# Mutating a minibinder against an ArnR1-like protein

The target is an ArnR1-like winged helix-turn-helix domain-containing protein from Nitrososphaerota.

Target sequence: MKKRSSPDIIATILEAANGGIGKTRLLTKANLTSTQLKKYVNLLLEKQLLAQCQDRSSNHATYKTTGLGLQYLALYNSIRSVTYINA

Starting binder: MRATLFKMIRMAFSMVRQFAGPSKMGRKYGRRLKKVYDYLVNNDVSDKEILQLALRVLKIIYDLLYEPPDNQ

Predicted structure:
Amino acid sequence: MKKRSSPDIIATILEAANGGIGKTRLLTKANLTSTQLKKYVNLLLEKQLLAQCQDRSSNHATYKTTGLGLQYLALYNSIRSVTYINA
Amino acid sequence: MRATLFKMIRMAFSMVRQFAGPSKMGRKYGRRLKKVYDYLVNNDVSDKEILQLALRVLKIIYDLLYEPPDNQ
């Protein structure tokens, strides 16, 4: 059983949310349990890598990657380039 | 590889400034990044060391994400 590291999970979430995403699709794309997703999303919202939109539907939070989140992704992806750790 | 690492260091400095600004946290992580930069410019760095330095840059940013409020 292979575990993804937290930086990898964060990158996956930020990439999936780049154009805006609902919680249900994010769970599927990131392959996380609801509890795990809540933990990472709360961290990313608090650190402003992710923004939450709950404008029209109180039943569905939409999350979107911020400019700072995009900078994290750029840094993360550059490291993979340097290391040639591609999957 | 060197050029990519310099880009990464610049991006990381920008992130530290945006995250923490002139705070104590910003100075802490800025010093860590400066140590990586200084090592890179002052030494003949092998390809293995470039990899290690790149991973250190990511770790610095990751640690910044998990930094608890230091003391308010």
């Amino acid at each position: 059983m292979k575990k993804r590291s937290s930086p990898d999970i964060i990158a996956t979430i930020l990439e999936a949310a780049n154009g805006g995403i609902g919680k249900t699709r994010l769970l599927t794309k990131a392959n996380l349990t609801s509890t795990q997703l809540k933990k990472y999303v709360n961290l990313l919202l608090e650190k402003q890598l992710l923004a939450q939109c709950q404008d029209r539907s109180s039943n569905h939070a939409t999350y979107k990657t911020t400019g700072l989140g995009l900078q994290y992704l750029a840094l993360y992806n550059s490291i993979r380039s340097v290391t040639y750790i591609n999957a | 590889m060197r050029a990519t690492l310099f880009k990464m260091i610049r991006m990381a400095f920008s992130m530290v400034r945006q995250f923490a600004g002139p705070s104590k946290m910003g100075r802490k992580y800025g010093r860590r990044l400066k140590k990586v930069y200084d090592y890179l410019v002052n030494n003949d760095v092998s390809d293995k060391e470039i990899l290690q330095l790149a991973l250190r840059v990511l770790k610095i940013i990751y640690d910044l994400l998990y930094e608890p409020p230091d003391n308010q």

All structures and outcomes here are computed predictions, not laboratory measurements.

## Design 1: L64→F and L65→D

Mutating the binder with L64→F and L65→D is predicted to destabilize the complex. Both positions lie on binder helix 3. L64 only grazes target K47, whereas L65 rests against target K47, L49 and Y72.

The mutant cannot be placed reliably, so its contacts are unknown. A short, charged aspartate probably suits the greasy surroundings of position 65 poorly, although the phenylalanine may contribute. The starting binder remains the baseline, the best design so far.

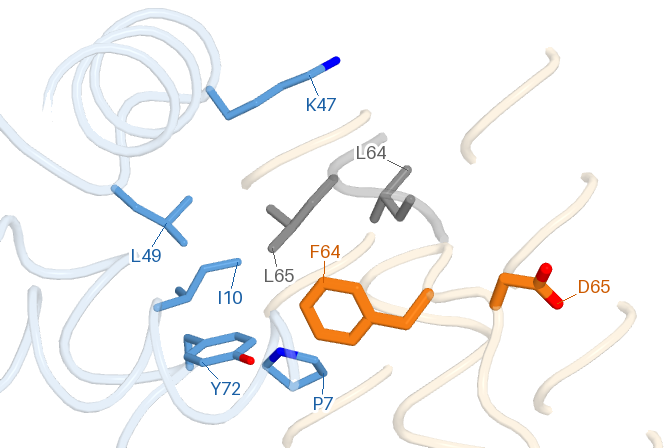
L65→D and L64→F laid onto the earlier pose, with old side chains gray, new ones orange, and target P7, I10, K47, L49 and Y72 blue. Dashes in these pictures mark polar contacts in a single prediction; the text goes by what most predictions agree on, which may be fewer bonds.

## Design 2: M11→Y and L51→S

The predicted effect of M11→Y with L51→S is roughly neutral for binding. On helix 1, M11 meets target A74 and L75, while tyrosine keeps only A74. On helix 3, serine preserves the contact with target T83, which binder L55 now also reaches. The loss and the gain may offset each other. The baseline stays.

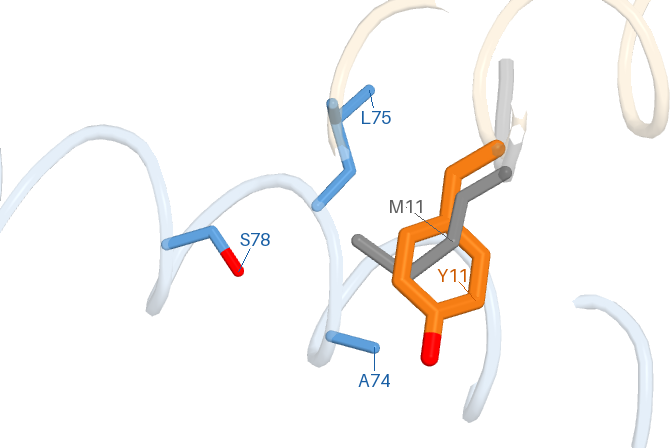
M11→Y beside target A74, L75 and S78.

## Design 3: I50→V and A54→L

Together, I50→V and A54→L are predicted to weaken binding. In the baseline, these helix 3 residues only skim the target, I50 at V82 and A54 at I79 and V82. No dependable arrangement emerges for the mutant. A light contact does not guarantee spare room, and leucine may crowd a space that alanine fits. Neither mutation is kept.

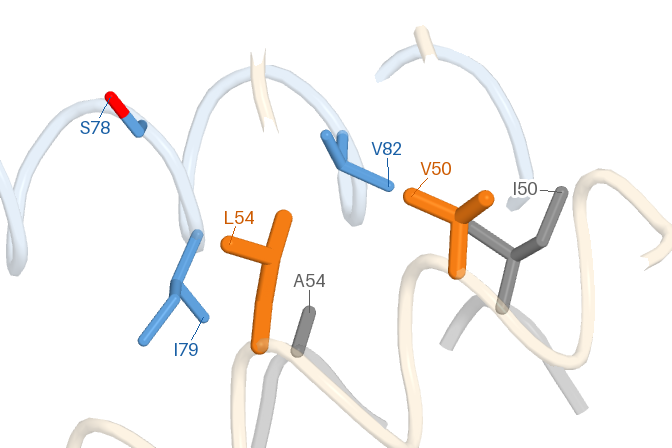
A54→L and I50→V near target S78, I79 and V82.

## Design 4: M8→I and L51→A

With M8→I and L51→A, modelled binding rises above the baseline. Isoleucine 8, on helix 1, meets the same target residues as methionine: L75, S78 and I79. Alanine 51 still touches target T83, and new contacts form between binder A54 and target I79, and between binder L55 and target T83.

The stiffer isoleucine may fit its hydrophobic patch better, or the smaller alanine may let helix 3 settle closer. Both mutations enter the baseline.

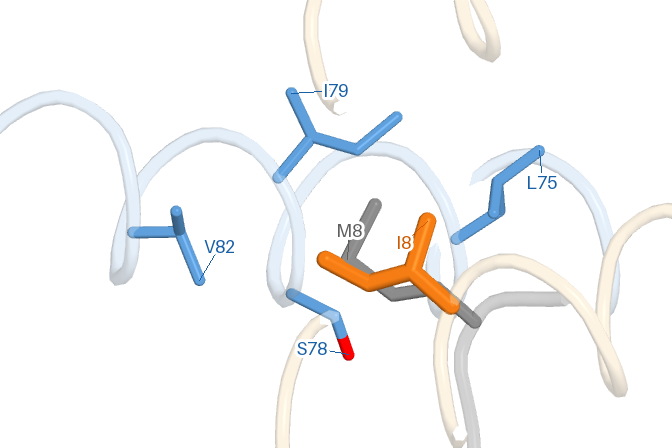
M8→I among target L75, S78, I79 and V82.

## Design 5: I8→Y and Q18→H

Carrying I8→Y and Q18→H, the binder is expected to attach much less firmly. Beforehand, I8 sits against target L75, S78 and I79, while Q18, farther along helix 1, touches target L68 and hydrogen-bonds to Q71. The mutant's placement is uncertain. Tyrosine may be too bulky for position 8, but its effect cannot be separated from the histidine's. The baseline is unchanged.

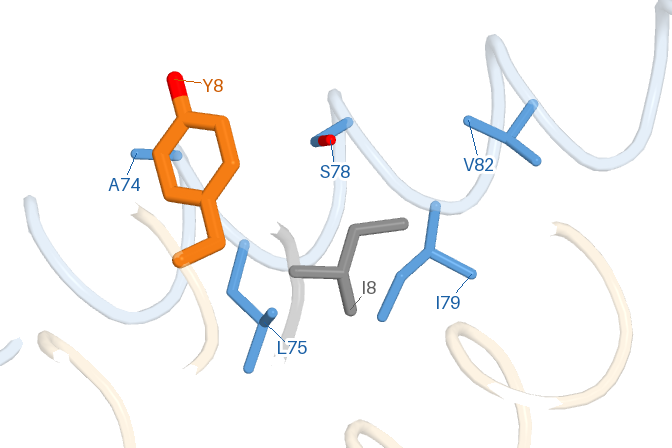
I8→Y with target A74, L75, S78, I79 and V82.

## Design 6: M11→I and Y62→M

The predicted interaction benefits from M11→I and Y62→M. Isoleucine 11 retains target A74 and L75 and adds Q71, which also gains a hydrogen bond from binder S14. On helix 3, methionine 62 lies against target S6 and P7, as the baseline's tyrosine does.

The new contacts suggest a better seated helix 1, though flexible methionine could also fit its site more comfortably than a rigid ring. This design becomes the baseline.

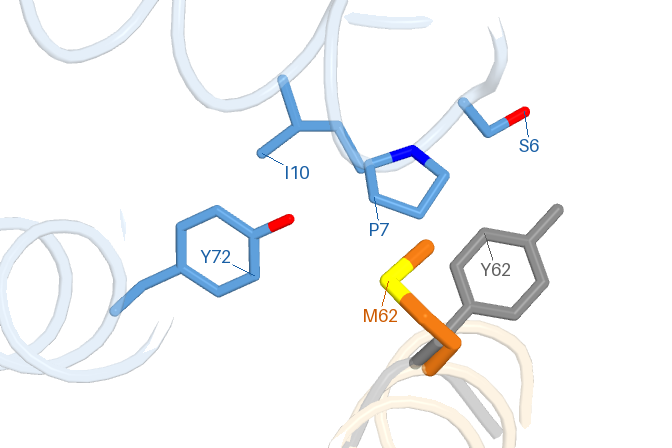
Y62→M beside target S6, P7, I10 and Y72.

## Design 7: I8→H and L65→Q

The computed outcome of I8→H with L65→Q is a greatly destabilized complex. Both replace hydrophobic residues: I8 faces target L75, S78 and I79, and L65 faces target K47, L49 and Y72. The mutant has no trustworthy bound structure. Polar groups pay a price for leaving water, and these largely nonpolar patches probably offer little in return. Both mutations are dropped.

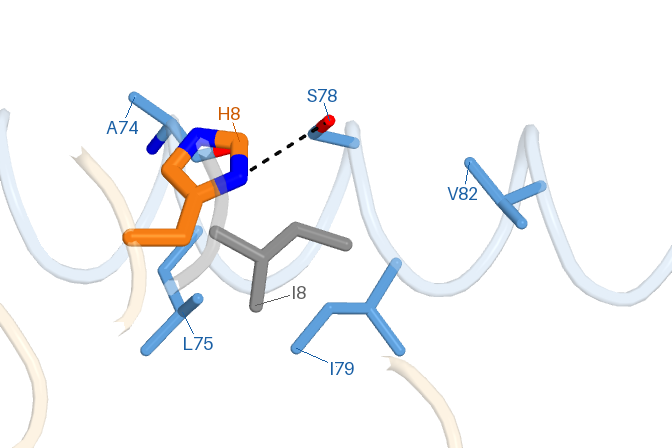
I8→H with target A74, L75, S78, I79 and V82.

## Design 8: Q18→N and L55→I

Q18→N with L55→I is about neutral for predicted binding. The shorter asparagine keeps the hydrogen bond to target Q71 but no longer reaches L68. On helix 3, isoleucine 55 meets target T83 as leucine does. Elsewhere, binder L65 loses target K47. Each swap preserves the side chain's chemical character, which may explain the tolerance. The baseline stands.

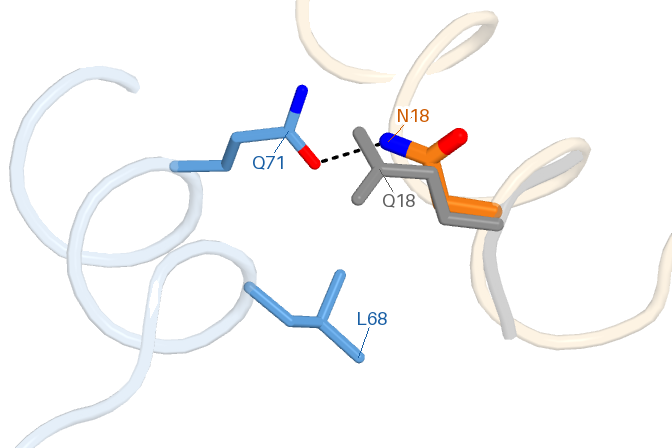
Q18→N beside target L68 and Q71.

## Design 9: I11→S and M62→S

The calculations predict that I11→S and M62→S weaken binding. Where I11 presses against target Q71, A74 and L75, serine only brushes Q71 and L75. Where M62 covers target S6 and P7, serine hardly reaches P7.

Binder L58 picks up target Y76, and binder Y66 picks up target S6, but these gains apparently cannot replace the lost hydrophobic bulk. The baseline keeps I11 and M62.

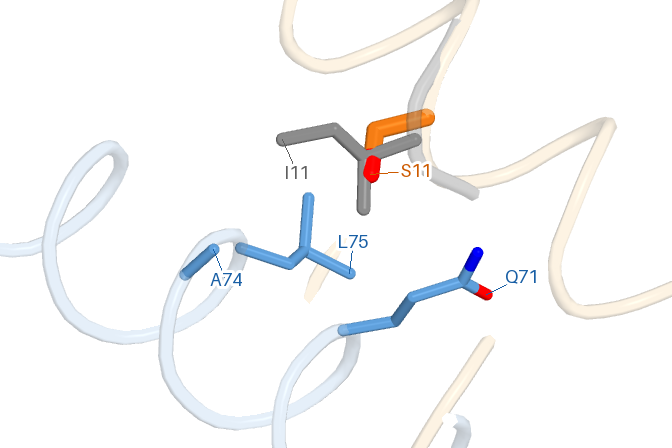
I11→S beside target Q71, A74 and L75.

## Design 10: A54→I and L55→R

After A54→I and L55→R, modelled binding moves downward. Isoleucine 54 extends alanine's contact with target I79 to include V82, and binder P69 gains target E46. However, arginine 55 finds no lasting partner, and target T83 loses its contacts with both binder positions 51 and 55.

Uncovering T83 plausibly outweighs the gains, whether the cause is arginine's charge or isoleucine's bulk. Neither mutation is carried forward.

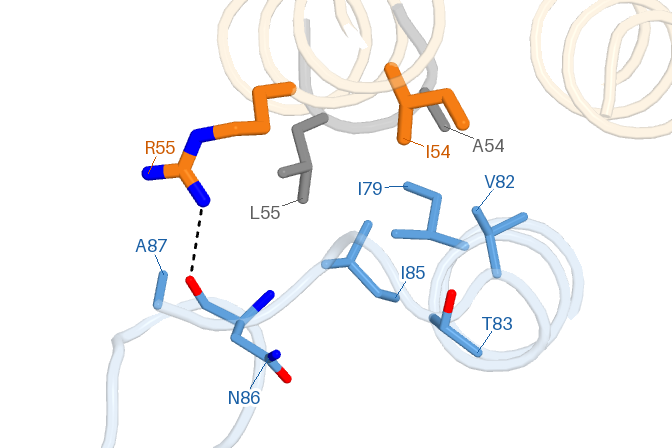
A54→I and L55→R near target I79, V82, T83, I85, N86 and A87.

## Design 11: I8→N and A12→L

With I8→N and A12→L, the binder is predicted to hold the target far less firmly. Asparagine 8 keeps target L75 and hydrogen-bonds to S78, but gives up I79. Leucine 12 turns a marginal contact with target L75 into a full one.

Along the same helix, binder I11 loses target A74, and binder S14 and Q18 lose their hydrogen bonds to target Q71. One new hydrogen bond seems poor compensation for disturbing helix 1. The baseline stays.

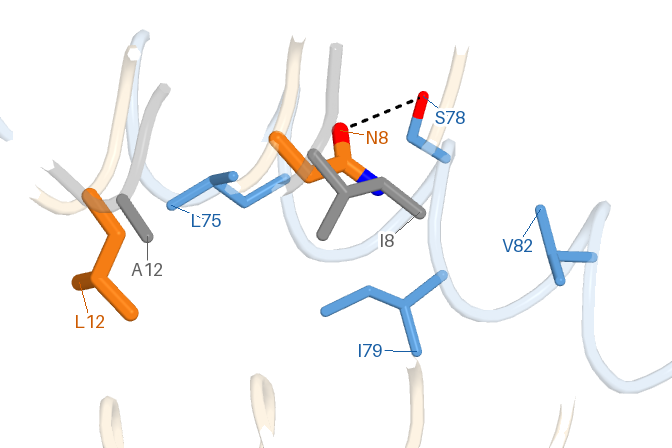
I8→N and A12→L with target L75, S78, I79 and V82.

## Design 12: L64→E and L65→R

The modelled interaction suffers badly under L64→E and L65→R. Arginine 65 makes no stable contact in place of leucine's with target K47, L49 and Y72. Position 64 trades a faint touch on target K47 for one on S6.

The binder shifts. Its Y29 and the backbone of its I61 hydrogen-bond to target K47, and its L58 meets target Y72, but its I11 loses target Q71 and A74, and its S14 no longer bonds to Q71. As in design 1, charge at position 65 is a likely cause. The design is set aside.

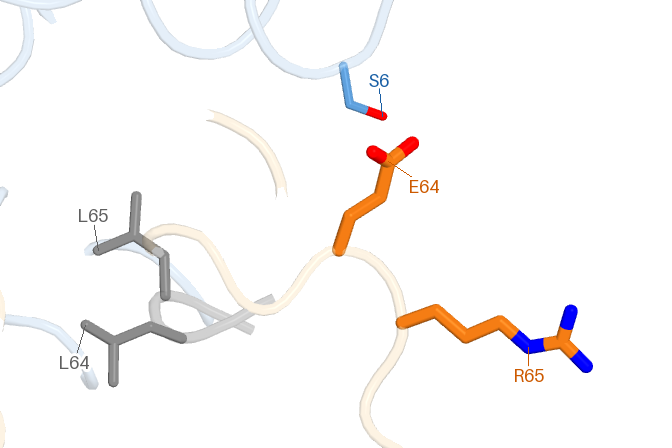
L65→R and L64→E near target S6, with the old binder laid onto the new pose.

## Design 13: M15→F and L65→Q

M15→F with L65→Q destabilizes the predicted complex. On helix 1, phenylalanine keeps methionine's target partners, L68, Q71 and Y72. Glutamine 65 holds target Y72 but loses K47 and L49. Binder I8 gains target V82 and binder A12 gains target L75, while binder I11 loses target Q71 and A74.

The decline is smaller than in design 7, which shares L65→Q, suggesting that F15 is easier to accommodate than H8. The baseline is retained.

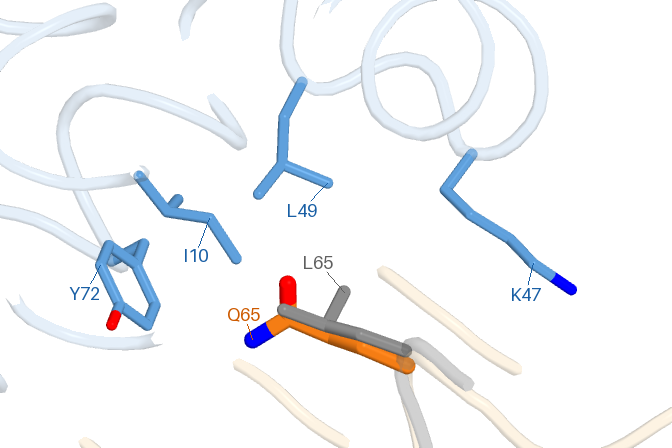
L65→Q among target I10, K47, L49 and Y72.

## Design 14: Q18→L and F19→I

The computed effect of Q18→L and F19→I is favorable for binding. Both helix 1 positions stay against target L68, although leucine 18 gives up the hydrogen bond to target Q71 and isoleucine 19 loses target K47.

The contacts alone do not explain the gain. Aliphatic side chains may simply match the surface around target L68 better. Both mutations join the baseline.

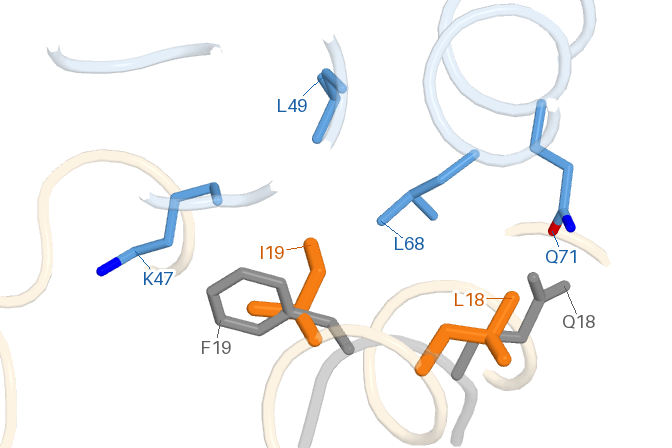
F19→I and Q18→L near target K47, L49, L68 and Q71.

## Design 15: M1→I and L58→I

M1→I and L58→I are predicted to weaken binding sharply. Position 1, in the binder's opening loop, still touches target V82. On helix 3, isoleucine 58 keeps target P7 and I79 and adds Y72, while binder L65 loses that same tyrosine.

Isoleucine branches closer to the backbone than leucine and may disturb the local fit, but such modest contact changes hardly account for so large a drop. The baseline keeps M1 and L58.

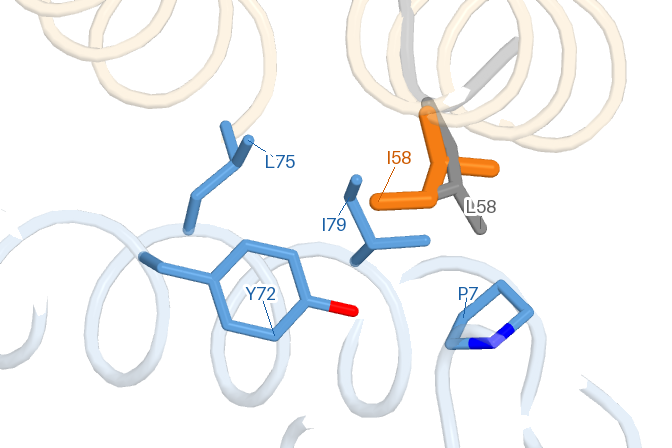
L58→I among target P7, Y72, L75 and I79.

## Design 16: M1→T and L55→H

Following M1→T and L55→H, modelled binding falls far below the baseline. The short threonine scarcely reaches target V82, where methionine makes full contact. Histidine 55 remains against target T83 but is more polar than leucine. Reduced hydrophobic cover over these adjacent target residues may be responsible. Neither mutation is kept.

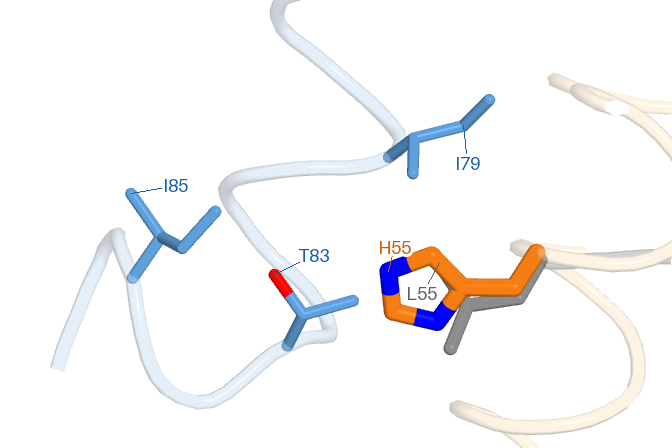
L55→H beside target I79, T83 and I85.

## Design 17: L18→E and D47→N

Bearing L18→E and D47→N, the binder is expected to attach about as firmly as the baseline. Glutamate 18 keeps target L68 and restores a hydrogen bond to Q71. On helix 3, D47 has no consistent target partner, and asparagine merely grazes target N86. The hydrogen bond may just repay the cost of partly burying a charge. The baseline does not change.

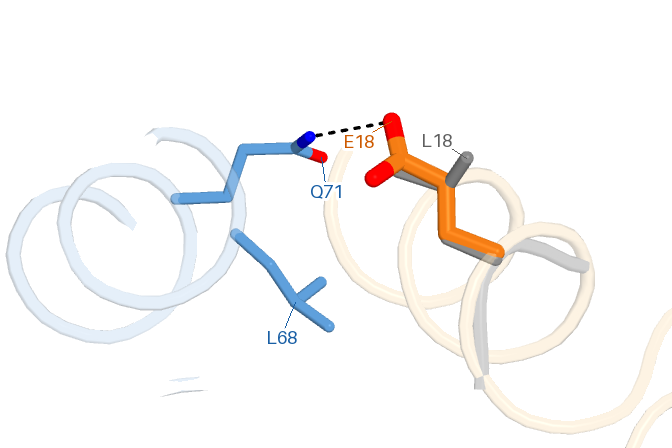
L18→E beside target L68 and Q71.

## Design 18: M62→Y and L64→E

The predicted interaction suffers greatly with M62→Y and L64→E. In this baseline, M62 contacts target S6, P7 and I10. Tyrosine keeps the first two and hydrogen-bonds to S6, but loses I10. Position 64 remains at the fringe of target K47, and binder M15 gains target L75.

The result fits a preference for methionine at 62, although L64→E also appears in the steep decline of design 12 and could matter in ways the contacts do not show. Both mutations are discarded.

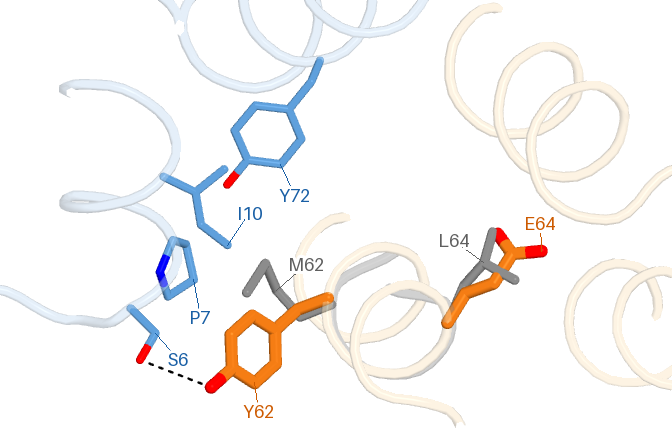
M62→Y and L64→E with target S6, P7, I10 and Y72.

## The best design

Design 14 is the best overall, with predicted binding far better than that of the starting binder. It carries M8→I, M11→I, Q18→L, F19→I, L51→A and Y62→M.

Final sequence: MRATLFKIIRIAFSMVRLIAGPSKMGRKYGRRLKKVYDYLVNNDVSDKEIAQLALRVLKIIMDLLYEPPDNQ

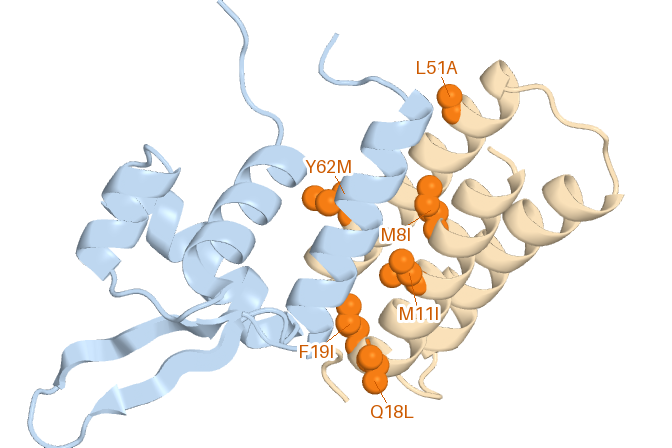
The final complex, with the target pale blue, the binder pale orange and side chains that differ from the start as orange spheres.

## What this target wants from a binder

The predictions favor a largely aliphatic face spread over two binder helices. Because the mutations come in pairs, preferences at single positions are inferences.

On helix 1, isoleucine suits position 8, against target L75, S78 and I79, and position 11, against target Q71, A74 and L75. Binder M15 spans target L68, Q71 and Y72, while binder S14 hydrogen-bonds to Q71. Binder L18 and I19 cover target L68, although position 18 also tolerates polar side chains that bond to Q71.

On helix 3, the favored pattern is small alanines at 51 and 54, with leucines at 55 and 58, together covering target P7, I79 and T83. Methionine at 62 lies over target S6, P7 and I10, and leucine at 65 meets target K47, L49 and Y72. In the opening loop, the best design keeps M1 against target V82.

The predictions disfavor designs with polar or aromatic residues at binder position 8, polar or charged residues at 55 or 65, serines at 11 and 62, extra bulk at 54, or glutamate at 64. Even the conservative pairing of isoleucines at 1 and 58 fares poorly. Overall, they favor a close hydrophobic fit over hydrogen bonds gained at its expense.